Mutating an antibody Fv against a Photorhabdus fibronectin type-III domain-containing protein

The target was this sequence from a Photorhabdus fibronectin type-III domain-containing protein: MAQIQINPNQATDIYNNGNILIPSYQPHLGIKNVGLAPVKVSSHWAPPFGDYTQYSVIEVPPGEVGILLPPPNLIYFFKVTATNLSGFLTAKIEMEVGTHNTPPWK

The starting binder was an antibody Fv: VH: DVQLKQSGPGLVQPSQSLSITCTVSGFSLTSYNVHWVRQSPGKGLEWLGVIFNKGGTLYNAAFISRLTISKDNSKSQVFFKMNSLQANDTGIYYCGRSTDDYYLDYWGQGTSVTVSS VL: DIQMTQTTSSLSASLGDRVTISCRASQDAKKLVNWYQQKPDGTVKLLIYYASKLHSGVPSRFSGSGSGTDYSLTISNLEQEDIATYFCQQVGDDSLTFGGGTKLEIK

The predicted pose of the binder on its target:
């Protein structure tokens, strides 16, 4: 499990999956905030040749774990973005990818 | 008036556990974080860990295997438990509160802990 | 982890003096530095946060400055009640390390 660092007020994509021809189910994501900055985690989907639309969002406070639920349907393009909500502190998160049916970490 | 009042034993035998209760008044544990810091002759001031207003915890990596911080919001109490104390754990243990800017604006009076050899 | 070094461990000064206590970070602390006062009885109070911002209720004779790796606390017009040990602390990473402290005595 890799630690992801996010600079103040920045965002980074932590998960990407897509196929222009064949849509698929997307997994649960588990996010553990192991730093001092709060983090927003948002998922987005897009059809072929279309723009991303936000599906869901969670906030993961310092020292907590959040589970991001996948969409229930087949998706062509899916990405998840983590945003550091602090203007001062570096955010540190750990991410684990589950399956469509099963979240990581219990 | 913001206060953090500490209780707990002053003398601990080697390999025993240390328990300290920090009872707060003048603020809610759901709005502020509480940190633990110790002062020892060998290492000066050391940050040990924090329990956040929302209940998450973070620990100094050197202590994570033997330190547990918990709280009871309704009783305004924060609990510090450290296992397996040795002589170099002798020192003064403080609780202190912060917001998300992580400066400790109010501190408890300190708990002097001596681990007999 | 960012380490904080206070090379002066003790310092003597006269009432009314201006005193400067230094703190050096092992890497850029981005002004995320706090200063604390520990009285001889063990009581600890916050003086300065974010390198230069005076905490509520702290006398204006206390001031902080610095950026990058070099930070300082200045006490003007030293008073008897300022006998204490002064600590810096960085908040720029999750280690939250303190300097070794500078004990101030009045001659």
């Amino acid at each position: 499990m890799a630690q992801i660092q996010i600079n103040p007020n920045q965002a980074t994509d932590i998960y990407n999956n897509g196929n222009i021809l064949i849509p698929s189910y997307q997994p649960h994501l588990g996010i553990k905030n192991v730093g001092l900055a709060p983090v927003k985690v948002s998922s987005h989907w897009a059809p072929p040749f279309g723009d991303y639309t936000q599906y869901s969002v969670i906030e993961v406070p310092p020292g907590e774990v959040g589970i991001l639920l996948p969409p229930p349907n087949l998706i062509y393009f899916f990405k998840v973005t983590a945003t550091n909500l602090s203007g001062f502190l570096t955010a540190k998160i750990e991410m684990e990818v589950g399956t469509h049916n099963t979240p990581p970490w219990k | 008036d913001v206060q953090l009042k500490q209780s707990g034993p002053g003398l601990v035998q080697p390999s025993q556990s240390l328990s300290i209760t920090c009872t707060v008044s003048g603020f809610s544990l759901t709005s502020y974080n509480v940190h633990w810091v110790r002062q020892s002759p060998g290492k000066g001031l050391e940050w040990l860990g924090v329990i956040f207003n929302k209940g998450g915890t973070l620990y100094n990596a050197a202590f994570i295997s033997r330190l547990t911080i918990s709280k009871d919001n309704s009783k305004s109490q924060v609990f510090f438990k450290m296992n397996s104390l040795q002589a170099n754990d002798t020192g003064i243990y403080y609780c202190g509160r912060s917001t998300d800017d992580y400066y400790l604006d109010y501190w408890g009076q300190g708990t002097s802990v001596t681990v007999s050899s | 982890d960012i380490q904080m070094t206070q090379t002066t461990s003790s310092l003597s000064a006269s009432l009314g003096d201006r005193v400067t206590i230094s703190c050096r970070a092992s890497q850029d602390a981005k002004k995320l530095v706090n200063w604390y006062q520990q009285k001889p009885d063990g009581t600890v109070k916050l003086l300065i946060y974010y390198a230069s911002k005076l905490h509520s209720g702290v006398p204006s004779r206390f001031s902080g400055s610095g950026s990058g790796t070099d930070y300082s606390l200045t006490i003007s017009n030293l008073e008897q009640e300022d006998i204490a040990t002064y600590f810096c602390q960085q908040v720029g990473d999750d280690s939250l390390t303190f300097g070794g402290g500078t004990k101030l005595e009045i001659k």

The site combined target loop residues Val34 to Leu36, Pro61, Pro62 and Phe88 to Thr90 with strand residues including Gln5, Gly63, Glu64 and Lys92. Binder residues are marked VH or VL and numbered sequentially along each chain. All structures and outcomes here came from computed predictions, with no affinity measured. Each variant was made from, and compared with, the best design so far, called the baseline.

The first variant combined VH p.Lys54Arg, p.Leu58Arg and p.Tyr102Pro, and it ranked far lower. In the baseline, VH Lys54 lay against target Pro61, and VH Leu58 covered target Val34, Gly35 and Gly63. VH Tyr102 touched target Leu36 and Leu89 and hydrogen-bonded to the Leu36 backbone. The variant could not be placed reliably. Putting a charge on a nonpolar patch and removing the tyrosine were both plausible causes.

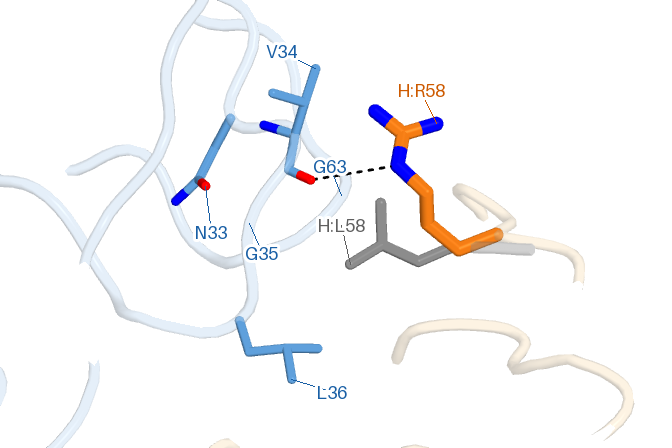
VH p.Leu58Arg is shown with the old side chain in gray, the new one in orange, and target Asn33 to Leu36 and Gly63 in blue. In every panel, a dashed line is a polar contact in that particular model; the text follows the consensus of the predictions, so the two can differ.

With VH p.Phe52Met, predicted affinity increased. The phenylalanine in CDR-H2 had contacted target Pro62 and Gly63. Methionine kept only Pro62, but VH Leu58 gained contacts with target Leu36 and Pro62, so the flexible side chain may have let the loop settle more comfortably. This variant became the baseline.

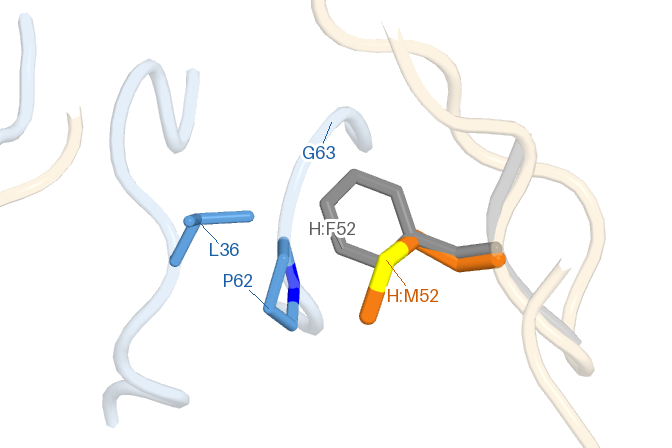
VH p.Phe52Met is shown beside target Leu36, Pro62 and Gly63.

Pairing VH p.Asp100Ser with p.Asp101Gln made predicted binding much weaker. Both CDR-H3 aspartates had only grazed target Phe88, and the variant had no dependable binding geometry. Such light contacts did not explain the loss.

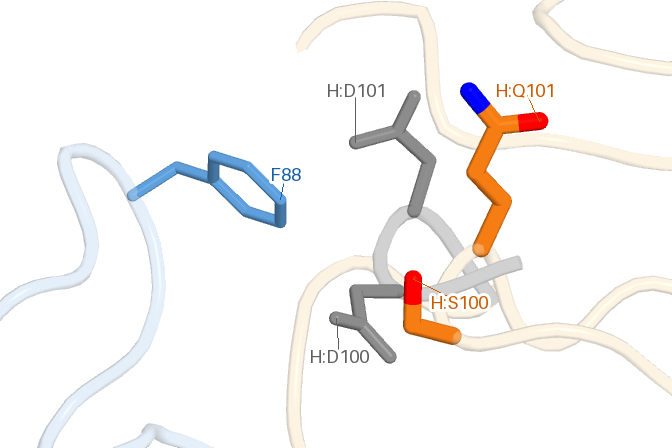
VH p.Asp100Ser and p.Asp101Gln appear with target Phe88.

A variant carrying VH p.Leu58Ile, VL p.Asp93Leu and VL p.Leu96Val ranked far higher. In CDR-L3, VL Asp93 had scarcely reached target Leu89. Its replacement rested against target Gln5, Thr90 and Lys92 and formed a backbone-to-backbone hydrogen bond with target Leu36. Meanwhile, VH Ile58 lost target Val34, VL Val96 lost target Leu36, and VL Asp94 gave up its packing but kept a salt bridge to target Lys92. The new CDR-L3 contacts may have outweighed these losses, though no mutation was tested alone. All three entered the baseline.

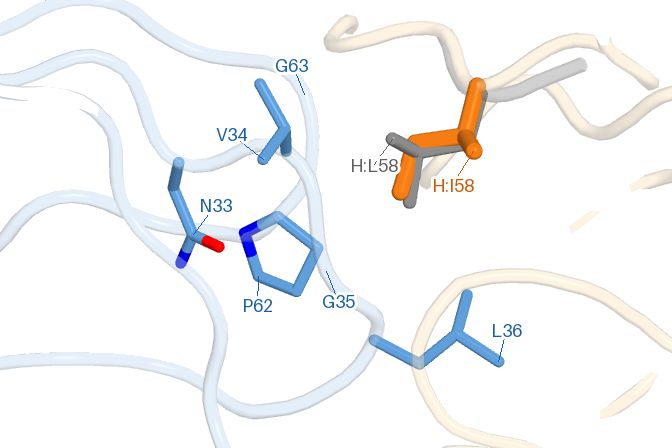
VH p.Leu58Ile is drawn with target Asn33 to Leu36, Pro62 and Gly63.

The reversal VL p.Leu93Asp left predicted affinity about the same. Aspartate lost target Gln5 and Lys92 but kept the backbone bond to target Leu36 and added a hydrogen bond to the backbone of target Thr90. VH Ile58 also picked up target Val34, and VL Tyr50 met target Phe88. These exchanges apparently balanced out, and the baseline kept leucine.

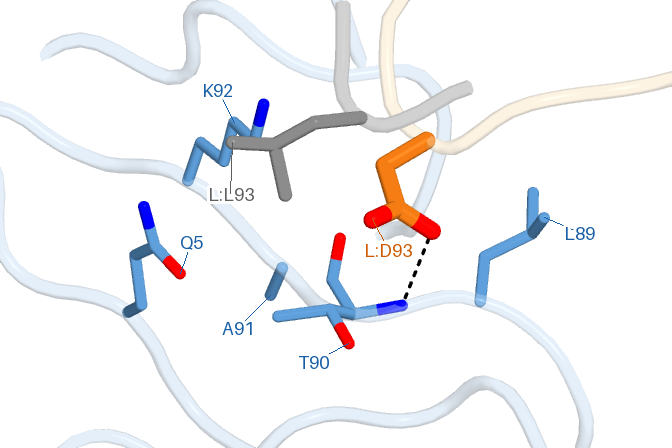
VL p.Leu93Asp is shown with target Gln5 and Leu89 to Lys92.

VL p.Asp94Ala decreased predicted affinity sharply. The aspartate had formed a salt bridge with target Lys92, which alanine cannot do, and no trustworthy complex emerged. This single mutation suggested that the charge pair anchored CDR-L3.

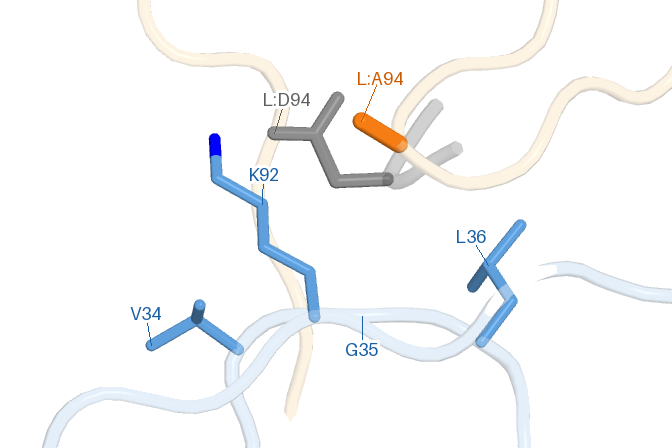
VL p.Asp94Ala is overlaid on the baseline pose, with target Val34 to Leu36 and Lys92.

Together, VH p.Tyr102Val and VL p.Gly92Leu were expected to hurt binding badly. Valine lacks the reach and hydroxyl group of the tyrosine that had engaged target Leu36 and Leu89. Leucine added bulk where VL Gly92 had just brushed target Leu36. The binder's placement became uncertain, and either mutation could have been responsible.

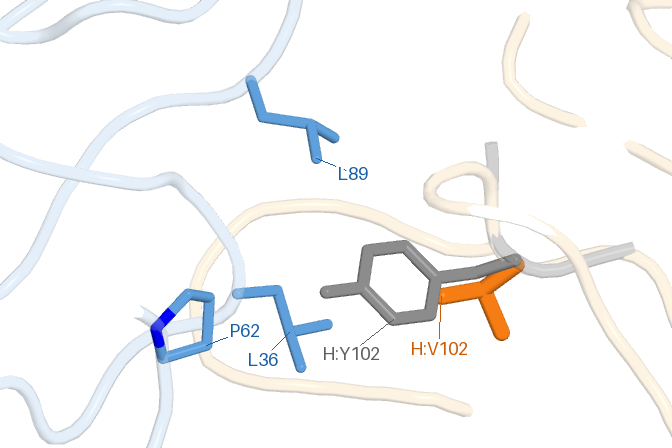
VH p.Tyr102Val is laid onto the baseline pose beside target Leu36, Pro62 and Leu89.

On its own, VL p.Gly92Ser ranked far lower. The glycine's marginal contact with target Leu36 offered little explanation, yet even this small side chain left the binder without a reliable position. CDR-L3 may have needed a backbone conformation that glycine adopts most easily.

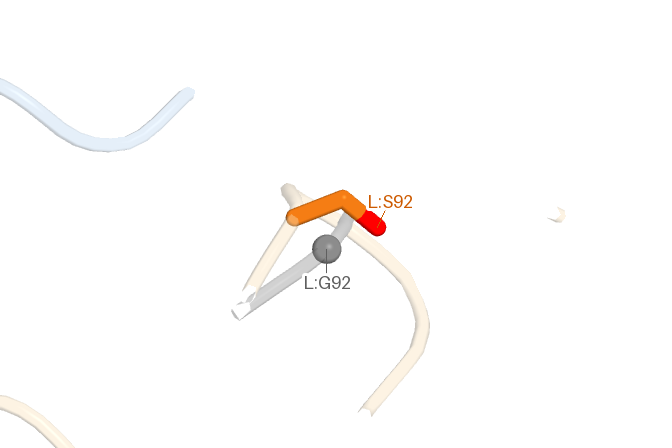
VL p.Gly92Ser is overlaid on the baseline pose, with no target residue near enough to draw.

Predicted binding was much weaker with VH p.Gly56Asn and p.Asp101Thr. VH Gly56 had skimmed target Pro62, Gly63 and Glu64. Asparagine contacted target Pro61 and Glu64 and hydrogen-bonded to the Pro62 backbone, but VH Lys54 lost target Pro61 and VH Ile58 lost target Gly63. VH Thr101 lay against target Phe88, as the aspartate had in this baseline. The asparagine may have displaced its neighbors, or the missing aspartate may have mattered.

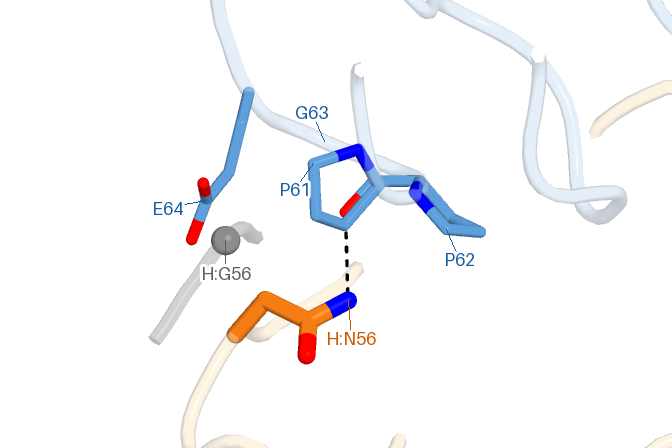
VH p.Gly56Asn appears beside target Pro61 to Glu64.

Combining VH p.Met52Phe, VH p.Asp101Ala and VL p.Leu93Gln decreased predicted affinity. VL Gln93 preserved the leucine's contacts. VH Phe52 touched target Leu36 as well as Pro62, while VH Ile58 traded target Pro62 for Val34. VH Ala101 no longer held target Phe88. That loss and the removal of the previously favorable methionine were the likelier causes.

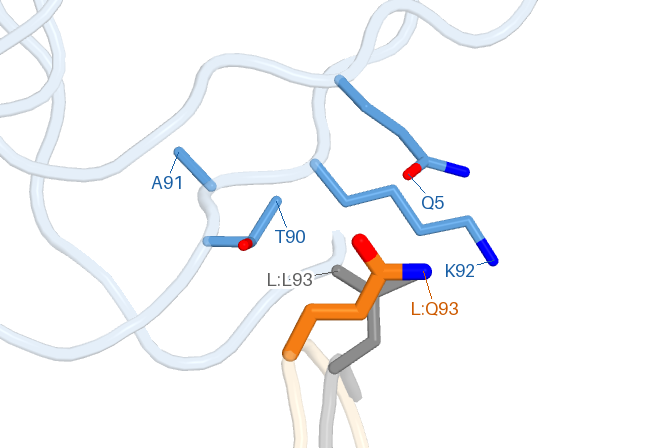
VL p.Leu93Gln is drawn with target Gln5 and Thr90 to Lys92.

VL p.Gly92Trp was expected to hurt binding greatly. The largest side chain replaced a glycine that had hardly met target Leu36, and no convincing pose resulted. Since serine had also fared poorly, the problem was probably the loss of glycine itself.

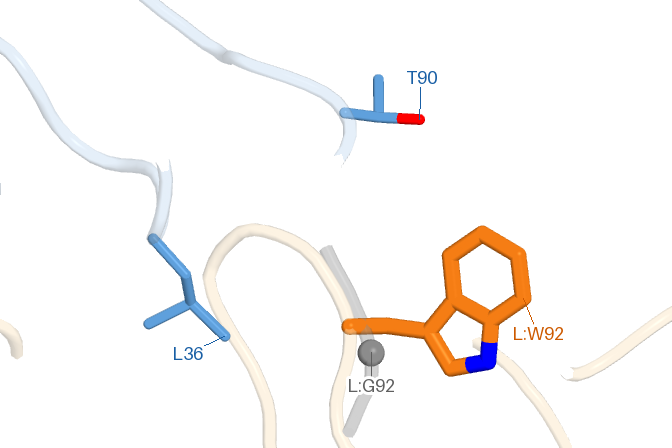
VL p.Gly92Trp is shown with target Leu36 and Thr90.

The variant with VH p.Tyr102Val and VL p.Asp94Phe ranked far lower. It removed both the tyrosine's hydrogen bond to target Leu36 and the salt bridge to target Lys92, and its binding mode was unresolved. Nonpolar side chains can supply neither interaction, which plausibly explained the result.

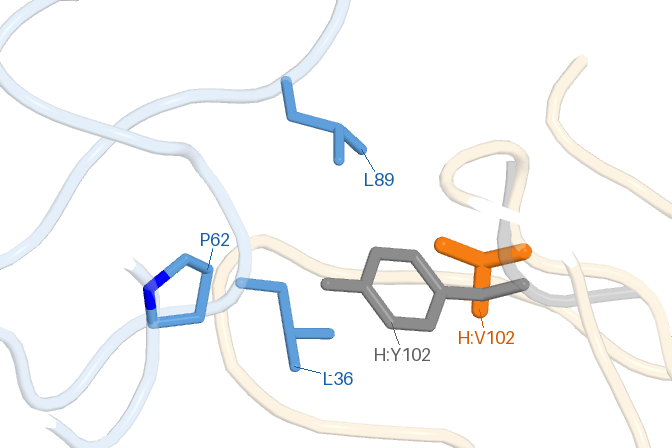
VH p.Tyr102Val is superimposed on the baseline pose, with target Leu36, Pro62 and Leu89.

With VL p.Leu93Tyr and p.Asp94Ser, predicted affinity decreased steeply. VL Leu93 had rested on target Gln5, Thr90 and Lys92, next to the VL Asp94 salt bridge. The new contacts could not be assigned with confidence. Serine is polar but uncharged, so the outcome fitted a need for the charge, although the bulky tyrosine may have contributed.

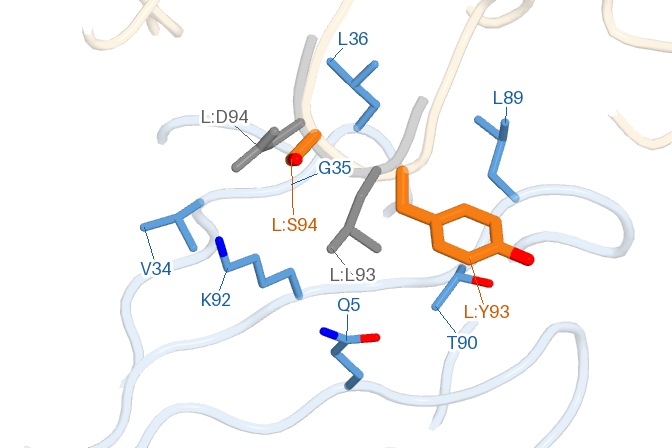
VL p.Leu93Tyr and p.Asp94Ser are laid onto the baseline pose near target Gln5, Leu36, Thr90 and Lys92.

Restoring two leucines through VH p.Ile58Leu and VL p.Val96Leu made predicted binding stronger. VH Ile58 had touched target Gly35, Leu36, Pro62 and Gly63, whereas leucine touched Val34 and Gly63. VL Leu96 just reached target Leu36, where valine had made no steady contact. The contacts did not clearly explain the gain, though leucine's shape may have fitted better than a beta-branched one. This variant became the baseline.

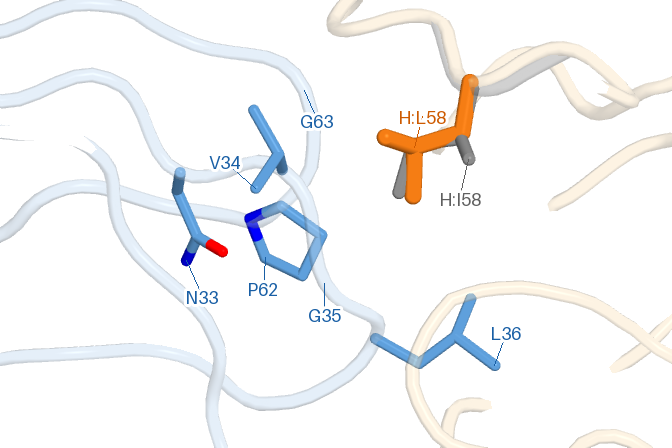
VH p.Ile58Leu appears with target Asn33 to Leu36, Pro62 and Gly63.

VH p.Gly56Ser with VL p.Val91Ala ranked much lower. Serine turned the glycine's light contacts into packing on target Gly63 and Glu64 and a hydrogen bond to the Pro62 backbone. VL Ala91, like valine, only brushed target Leu36 and Leu89. VH Leu58 gained target Pro62, and VL Tyr50 gained target Phe88. The added contacts left the drop unexplained, and loop strain or poorer packing within the antibody was possible.

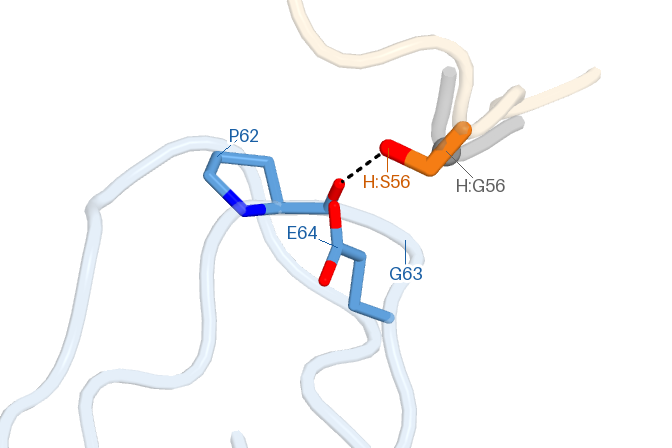
VH p.Gly56Ser is shown beside target Pro62 to Glu64.

Predicted affinity decreased greatly with VH p.Thr57Phe and VL p.Val91Tyr. VH position 57 stayed at the edge of target Gly63. VL Tyr91 pressed on target Leu89, where valine had lightly touched both Leu36 and Leu89. Crowding by the tyrosine was one possible cause, but the two mutations were not separated.

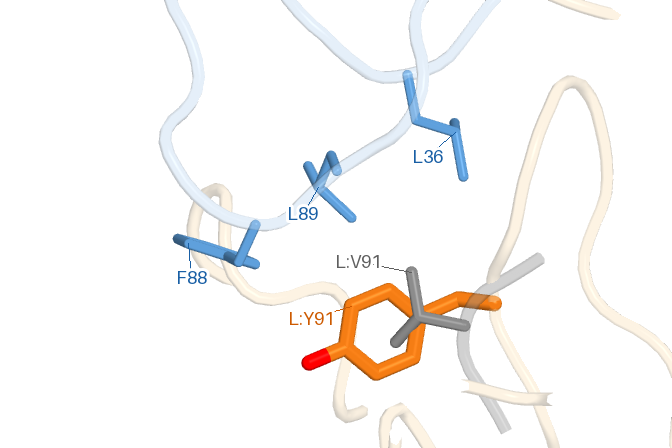
VL p.Val91Tyr is drawn with target Leu36, Phe88 and Leu89.

For VH p.Gly56Thr plus VL p.Asp94Ile, predicted binding was far weaker. The pair put a branched side chain beside target Pro62 to Glu64 and removed the charge facing target Lys92. No reliable complex was obtained. Judging from the earlier alanine mutation, losing VL Asp94 could have been enough.

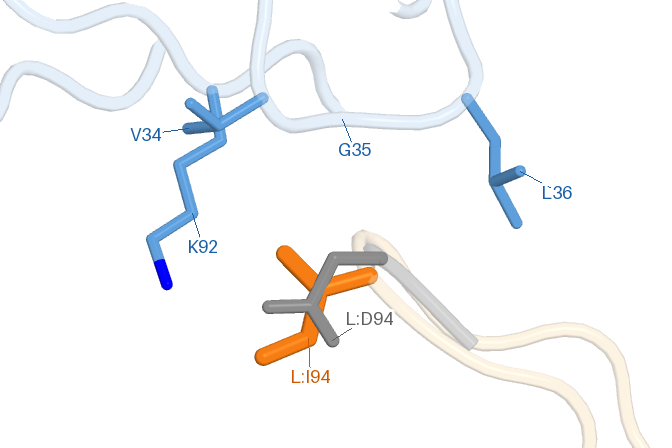
VL p.Asp94Ile is overlaid on the baseline pose, with target Val34 to Leu36 and Lys92.

VH p.Thr57Val left the ranking essentially unchanged. Threonine and valine have similar shapes, and both only grazed target Gly63, so the hydroxyl group seemed to contribute little. The baseline kept threonine.

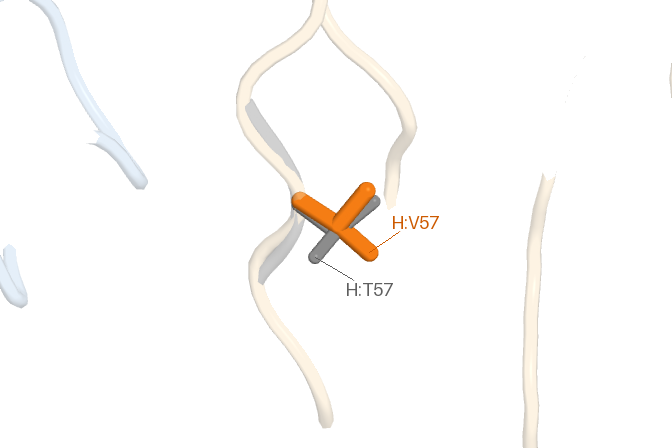
VH p.Thr57Val is shown with no target residue close enough to draw.

The best design overall carried VH p.Phe52Met and VL p.Asp93Leu, and it ranked far higher than the start: VH: DVQLKQSGPGLVQPSQSLSITCTVSGFSLTSYNVHWVRQSPGKGLEWLGVIMNKGGTLYNAAFISRLTISKDNSKSQVFFKMNSLQANDTGIYYCGRSTDDYYLDYWGQGTSVTVSS VL: DIQMTQTTSSLSASLGDRVTISCRASQDAKKLVNWYQQKPDGTVKLLIYYASKLHSGVPSRFSGSGSGTDYSLTISNLEQEDIATYFCQQVGLDSLTFGGGTKLEIK

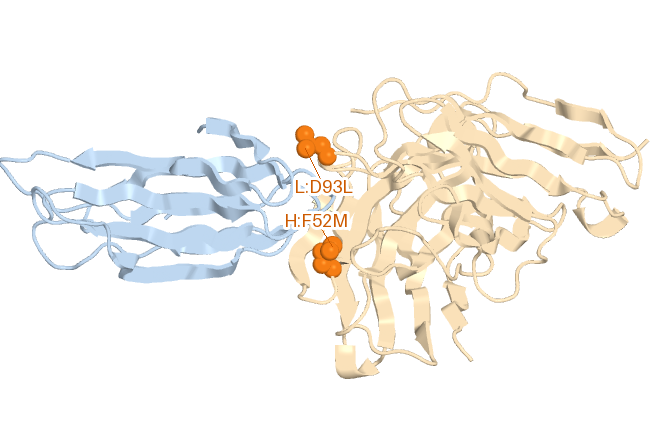
The final complex is shown with the target in pale blue, the binder in pale orange and the side chains that differ from the start as orange spheres.

The predictions favored a binder that covered the target's nonpolar loops and secured them with a few polar interactions. In CDR-H2, that meant flexible VH Met52 on target Pro62 and VH Leu58 on target Val34 and Gly63, with VH Lys54 along target Pro61. VH Tyr102 spanned target Leu36 and Leu89, while VH Asp101 and VL Leu32 met target Phe88. Every variant replacing VH Asp101 or Tyr102 ranked lower, although each also carried other mutations.

In CDR-L3, the predictions favored glycine at VL position 92, a backbone hydrogen bond from VL position 93 to target Leu36, and negatively charged VL Asp94 opposite target Lys92. The preference for VL Leu93 depended on context. It ranked above aspartate with leucines at VH position 58 and VL position 96, but only tied with it alongside isoleucine and valine.

The clearest mutations to avoid were those removing VL Gly92 or Asp94. Replacing VH Gly56 or VL Val91 was also disfavored in every combination tried, even when the modelled interface gained contacts.